Side-chain changes in a nanobody against a carrier domain

The target is a carrier domain-containing protein from an Anaerolineae bacterium: MTEEAIYGRLRTFICQELLHRPNYPLEPETSLIAGGLIDSFSLVQIGFFVEDEFQVRIPDKDFNVENLDTLQAISHYVVKALHR

The starting nanobody is: EVQLVESGGGLVRAGGSLRLSCAASLRGIPPWARVVGWFRQDPGKEREFVAAILLLLNVTSYPDSVKGRFTISKDNARNAVYLQMNNLKPEDTAVYYCAVGTPIRPGEFRADYWGQGTQVTVSS

Modelled complex:
Amino acid sequence: MTEEAIYGRLRTFICQELLHRPNYPLEPETSLIAGGLIDSFSLVQIGFFVEDEFQVRIPDKDFNVENLDTLQAISHYVVKALHR
Amino acid sequence: EVQLVESGGGLVRAGGSLRLSCAASLRGIPPWARVVGWFRQDPGKEREFVAAILLLLNVTSYPDSVKGRFTISKDNARNAVYLQMNNLKPEDTAVYYCAVGTPIRPGEFRADYWGQGTQVTVSS
């Protein structure tokens, strides 16, 4: 699965399920948590989505804002996890 | 298997304090997904969100009605979550429930598991 495909699925999930605004103009580097679009609790929903959608496991040490605060960062993490 | 047991409720005068405890066994939930909350309920009304903590990151959330008066915290050694309630008012009288669940939106939390509840009564 390409990084571009992963990004598209993540973008759709975040805009539809977390923001409830399917057409929100979410950019790759837009801060989700630090920018206030979603709260830190929403990282749990992202974590479950990532594990279920992409069939990867997120270790506790990787569950942090640095890995999960932007679409680009999450997509990068998923690509890396898939090639472990 | 999730098990939640509340304790610490009781009768207190307005202006007083209580600390509620929730003994939480959260096996089967990934550590990063462990969100514990407190809710309260008046008879005939829906349960009201009071506090939540994301255990791994120690992130907390409160509605304006209790902010600055209530504090949620964890004790990893005892597998317990506490709700410290200060400057209690008669309107804080309710059954308080410990819950585990999934965050939905800021300040909104869908509880998947509930404890049995503990009564808090604040007299004038």
């Amino acid at each position: 699965m390409t990084e571009e495909a992963i990004y598209g699925r993540l973008r759709t999930f975040i805009c539809q399920e977390l923001l409830h605004r399917p057409n929100y103009p979410l950019e790759p580097e837009t801060s989700l948590i630090a920018g206030g679009l979603i709260d830190s609790f929403s990282l749990v929903q992202i974590g479950f989505f990532v594990e279920d959608e992409f069939q990867v496991r997120i270790p506790d040490k990787d569950f942090n804002v640095e890995n999960l605060d932007t679409l680009q960062a999450i997509s990068h993490y998923v690509v890396k996890a898939l090639h472990r | 298997e999730v098990q939640l047991v509340e304790s610490g409720g009781g009768l207190v005068r307005a202006g007083g304090s209580l600390r509620l405890s929730c003994a939480a066994s959260l096996r089967g939930i990934p550590p990063w997904a462990r969100v514990v909350g407190w809710f309260r309920q008046d008879p005939g009304k829906e349960r009201e969100f009071v506090a939540a903590i994301l255990l791994l990151l120690n992130v907390t959330s409160y509605p304006d009605s209790v902010k600055g008066r209530f504090t949620i915290s964890k004790d990893n050694a005892r597998n317990a979550v506490y709700l410290q309630m200060n400057n209690l008012k008669p309107e804080d009288t309710a059954v308080y429930y410990c819950a585990v669940g999934t965050p939905i939106r800021p300040g909104e939390f869908r509880a998947d598991y509930w404890g049995q509840g503990t009564q808090v009564t604040v007299s004038s």

Residues are numbered sequentially along each chain, not by an antibody scheme. All structures and binding effects here come from computation, and none is measured.

The site is a largely helical, hydrophobic patch of the target that includes F41, V44, F48 and, in a loop, F63, with acidic D39, E51 and D60 nearby. From the nanobody's CDR1, W32 lies against target V44, G47, F48, E51 and F63, and hydrogen bonds to the backbone of target I58. Binder V35, A52, L54, V59, S61 and P103 gather around target F41. Each variant is compared with the parent sequence, meaning the best design so far.

1. L54Y with I104F is predicted to weaken binding greatly. In CDR2, tyrosine keeps the leucine's contacts with target F41 and V44 and adds S40, while position 104 in CDR3 stays at the fringe. However, binder W32 loses its hydrogen bond and binder L57 leaves target F63. The larger ring at 54 may displace its neighbours, though neither change is tested alone.

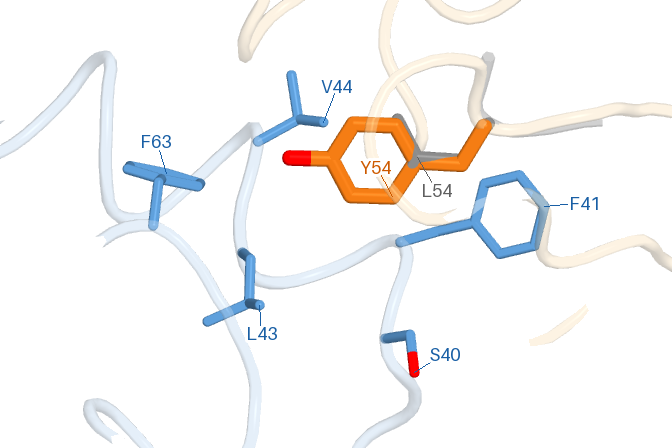
L54Y beside target S40, F41, V44 and F63, with the old side chain gray, the new one orange and target residues blue. Throughout, dashed lines are the polar contacts of just the one model drawn; the text counts only contacts that most of the models share.

2. P103N with P106Y gives a predicted loss. These CDR3 prolines rest on the target, P103 on F41 and V44 and P106 on D39, and neither replacement holds a steady contact. Polar asparagine is probably a poor match for that greasy surface, and removing prolines may also loosen the loop.

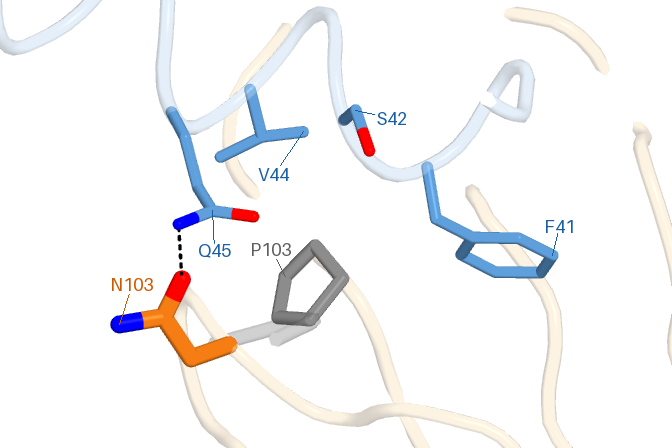
P103N near target F41, V44 and Q45.

3. V35I, V59I and I104N together leave predicted binding about the same. The longer I35 reaches target V44 as well as F41, I59 covers target S40 and F41 as valine did, and N104 gives up a faint touch on target Q45. There seems to be room for the extra methyl groups, but the parent sequence stays.

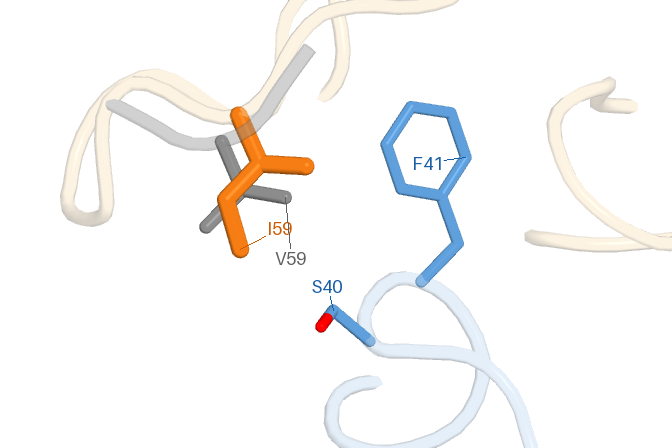
V59I beside target S40 and F41.

4. L56I makes no appreciable difference to predicted binding. This CDR2 position meets target D60 and F63 with either isomer, although neighbouring binder L57 slips off F63. Both shapes apparently supply enough hydrocarbon here. The change is not kept.

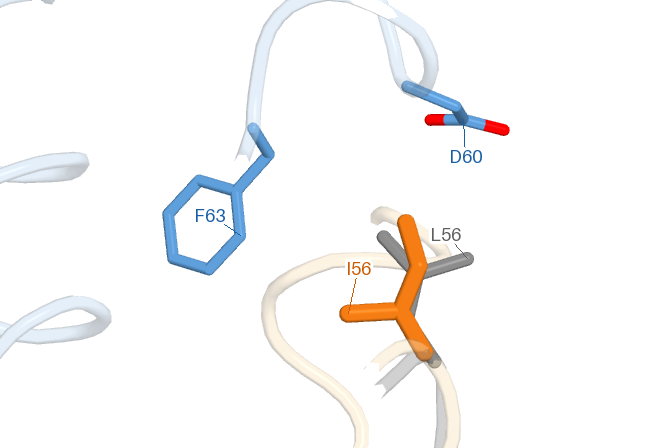
L56I beside target D60 and F63.

5. P31K, T102H and I104S are together predicted to weaken binding. K31 stays against target D60 and hydrogen bonds to it through its own backbone, H102 reaches target F48, and S104 only grazes target Q45. Other contacts form too, but binder L56 and L57 both leave target F63. Uncovering that aromatic ring may cost more than the new contacts return.

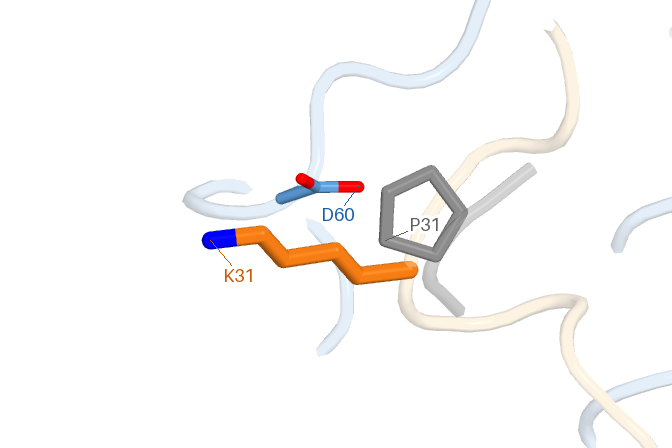
P31K beside target D60.

6. A33P with I104V brings a large predicted loss. The variant cannot be placed reliably on the target, so there are no new contacts to read. In the parent sequence, A33 sits against target F48, directly after the binder's W32. Proline could distort this stretch of backbone, but the accompanying change prevents a firm assignment.

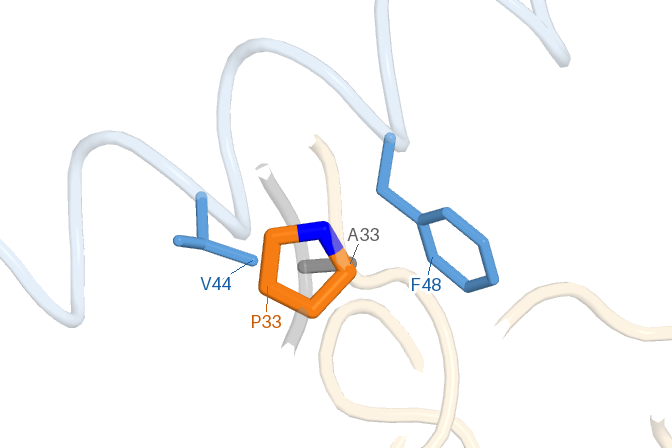
A33P near target V44 and F48.

7. For P30G with P106F, the predicted loss is large. Again, no trustworthy binding arrangement emerges. Binder P30 has no lasting target contact in the parent sequence, while P106 lies on target D39. Glycine may make CDR1 too flexible, or a bulky ring may fit badly beside the aspartate.

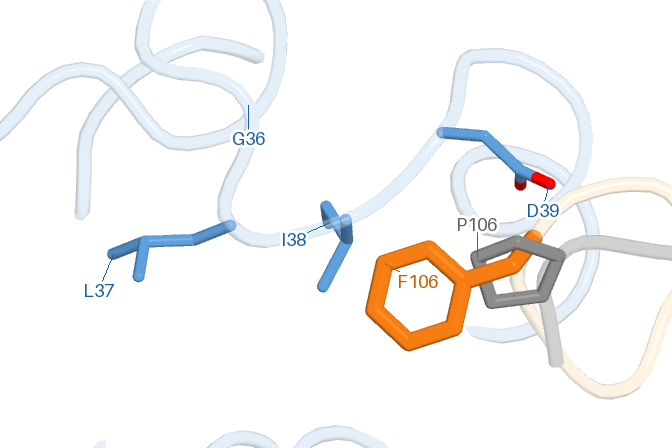
P106F, laid onto the parent sequence's pose, near target L37, I38 and D39.

8. P30T with L54F is predicted to weaken binding sharply. The docked position is uncertain, leaving the fate of L54's contacts with target F41 and V44 unknown. Both aromatic replacements at 54 accompany large losses, as do both replacements of P30. Crowding at 54 and a looser CDR1 are each plausible, but neither is isolated.

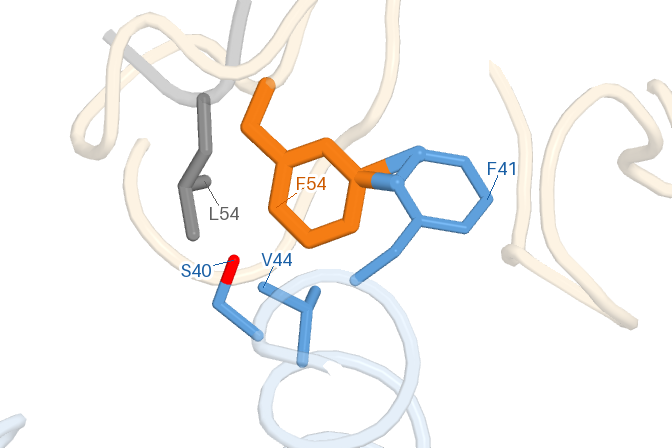
L54F near target S40, F41 and V44.

9. P31Y is predicted to strengthen binding. Tyrosine itself only brushes target D60, where proline made firmer contact. Its neighbour W32, however, now packs against D60 and hydrogen bonds to it through the binder's backbone. The benefit may therefore be indirect, through the way CDR1 settles. This variant becomes the parent sequence.

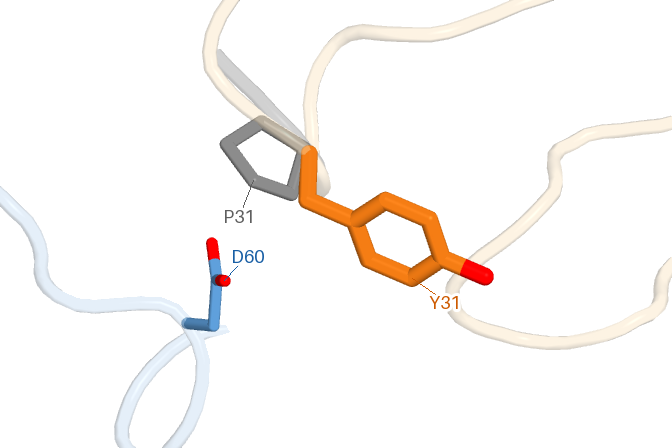
P31Y beside target D60.

10. A33G with L56Y produces a large predicted loss. Without the alanine methyl, position 33 scarcely reaches target F48. Y56 still meets target F63, but binder W32 loses its backbone hydrogen bond to target D60. Thinner packing, a more flexible backbone and the bulk of tyrosine could each contribute.

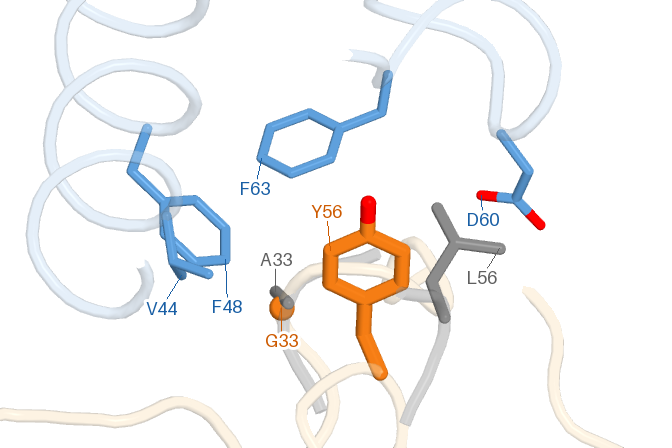
L56Y and A33G with target V44, F48, D60 and F63.

11. P106S leaves predicted binding essentially unchanged. Serine makes only a glancing contact with target D39, so the proline's packing there appears dispensable. The losses in variants 2 and 7 thus more likely reflect aromatic bulk at 106 or the accompanying changes. The parent sequence keeps its proline.

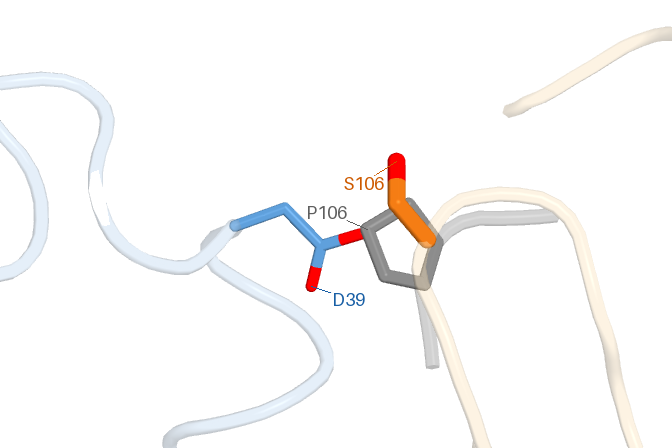
P106S beside target D39.

12. V35I on its own is neutral for predicted binding. As in variant 3, isoleucine holds target F41 and extends to V44. An added hydrophobic contact does not necessarily bring a benefit, and this variant is set aside.

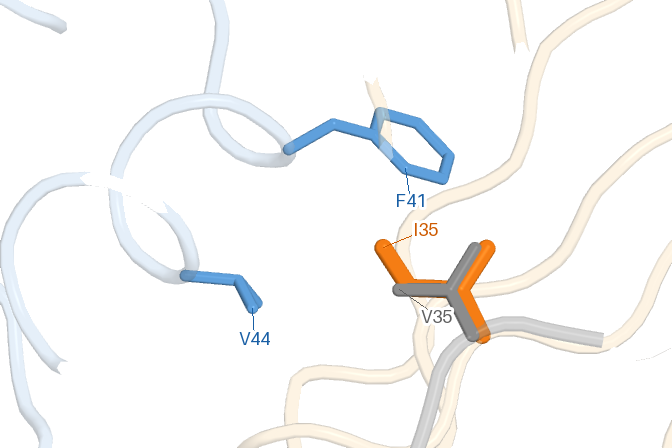
V35I beside target F41 and V44.

13. Combining V35I, L56I and I104T yields a predicted gain. I35 spans target F41 and V44, I56 stays on target F63, and T104 has no steady contact. Binder P103 picks up target Q45, while W32 loses its backbone hydrogen bond to target D60, so a gain does not require that bond. Each isoleucine was neutral alone, which points to threonine or to the combination without deciding between them. All three changes enter the parent sequence.

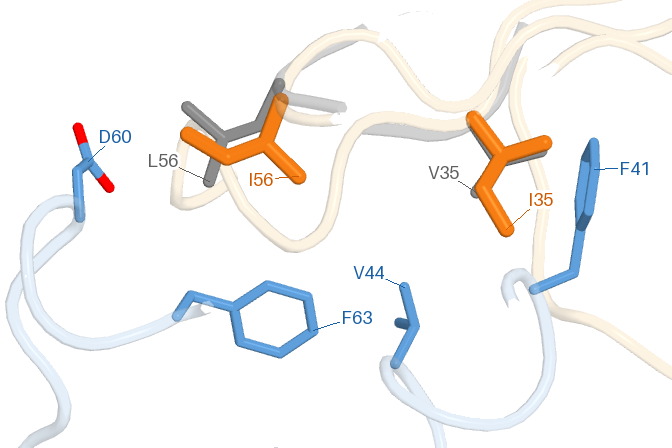
V35I and L56I with target F41, V44, D60 and F63.

14. With A33S and N58D, predicted binding holds about level. Serine rests on target F48 as alanine does, suggesting that a small side chain suffices, and binder position 58 stays clear of the target. Binder W32 regains its backbone hydrogen bond to target D60 without evident benefit. Neither change is carried forward.

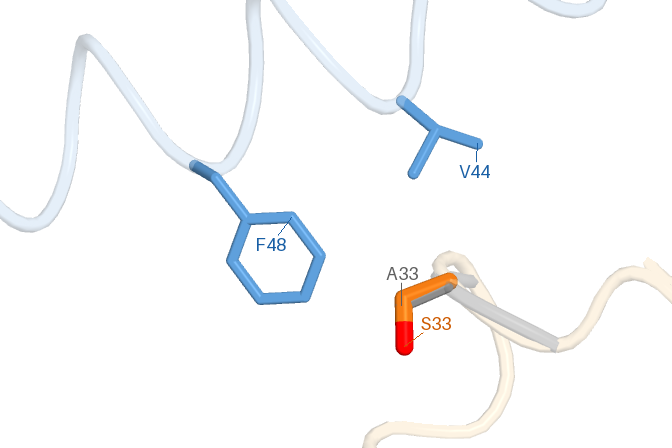
A33S beside target V44 and F48.

15. L57F has little effect on predicted binding. Where leucine skims target S40, L43 and F63, the ring makes fuller contact with L43 and F63. Binder L54 gains target S40, but Y31 loses target D60. This edge of CDR2 seems to accept an aromatic without profiting from it, and leucine remains.

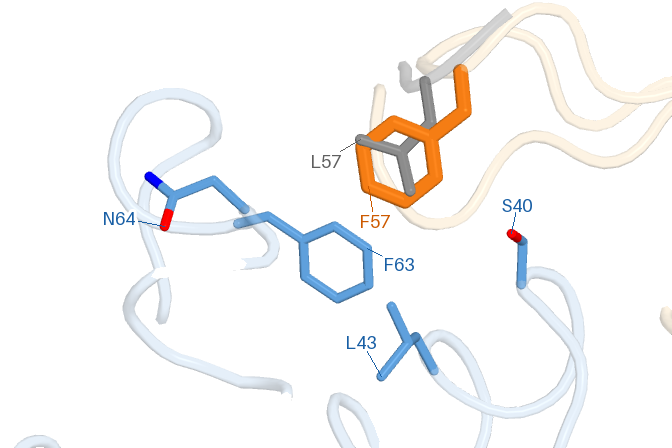
L57F near target S40, L43, F63 and N64.

16. G101L with T102S is predicted to strengthen binding. Neither CDR3 position contacts the target steadily, before or after. The new contact comes from binder F109, which joins the cluster around target F41. The changes may reshape the loop to bring that ring into place, although their separate roles are unknown. Both are kept.

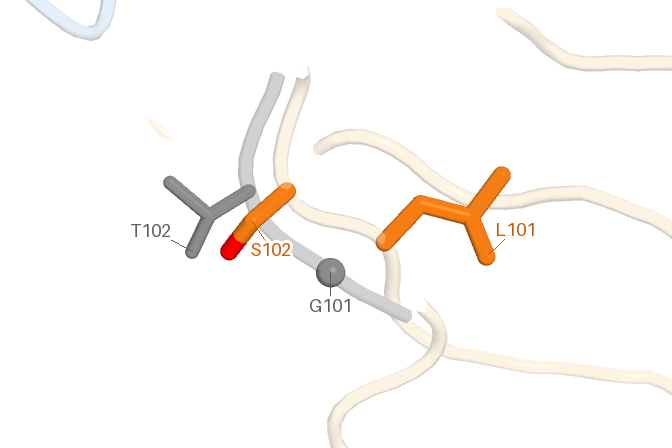
G101L and T102S, with no target residue close enough to be drawn.

Variant 16 is the best design overall, with a confidently modelled interface and a large predicted gain over the start. It carries P31Y, V35I, L56I, G101L, T102S and I104T: EVQLVESGGGLVRAGGSLRLSCAASLRGIPYWARIVGWFRQDPGKEREFVAAILLILNVTSYPDSVKGRFTISKDNARNAVYLQMNNLKPEDTAVYYCAVLSPTRPGEFRADYWGQGTQVTVSS

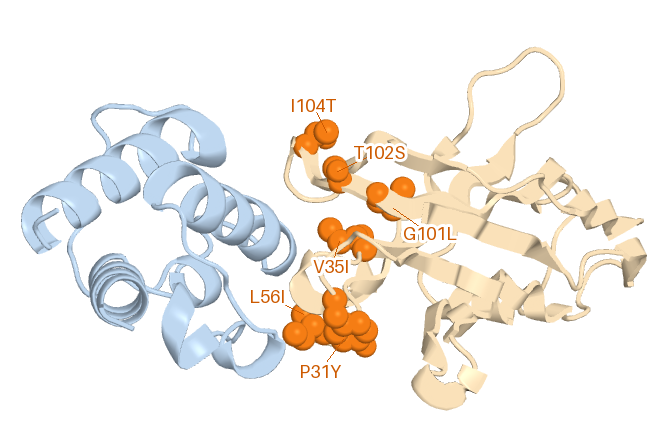
The whole final complex, with the target pale blue, the binder pale orange and side chains that differ from the start as orange spheres.

So what does this target want? The predictions favor a mostly hydrophobic enclosure for target F41, supplied by binder I35, A52, L54, V59, S61, P103 and F109, with I35 and L54 also covering target V44. Binder W32, never varied here, spans the patch from target V44 to F63 and hydrogen bonds to the backbone of target I58. Around it, the predictions favor tyrosine at binder position 31, a small residue at 33 against target F48, and leucine or isoleucine at 56 against target F63. In CDR3, they favor L101 with S102, and T104 alongside the isoleucines at 35 and 56, even though these three loop residues make no steady target contact.

The predictions argue against aromatics at binder positions 54, 56 and 106, glycine or proline at 33, replacing P30 or P103, and the lysine-containing combination at 31. Each of these warnings comes from a variant with several changes, so none convicts a single residue. Overall, the predictions favor close-fitting side chains on well-placed loops over simply adding bulk or contacts.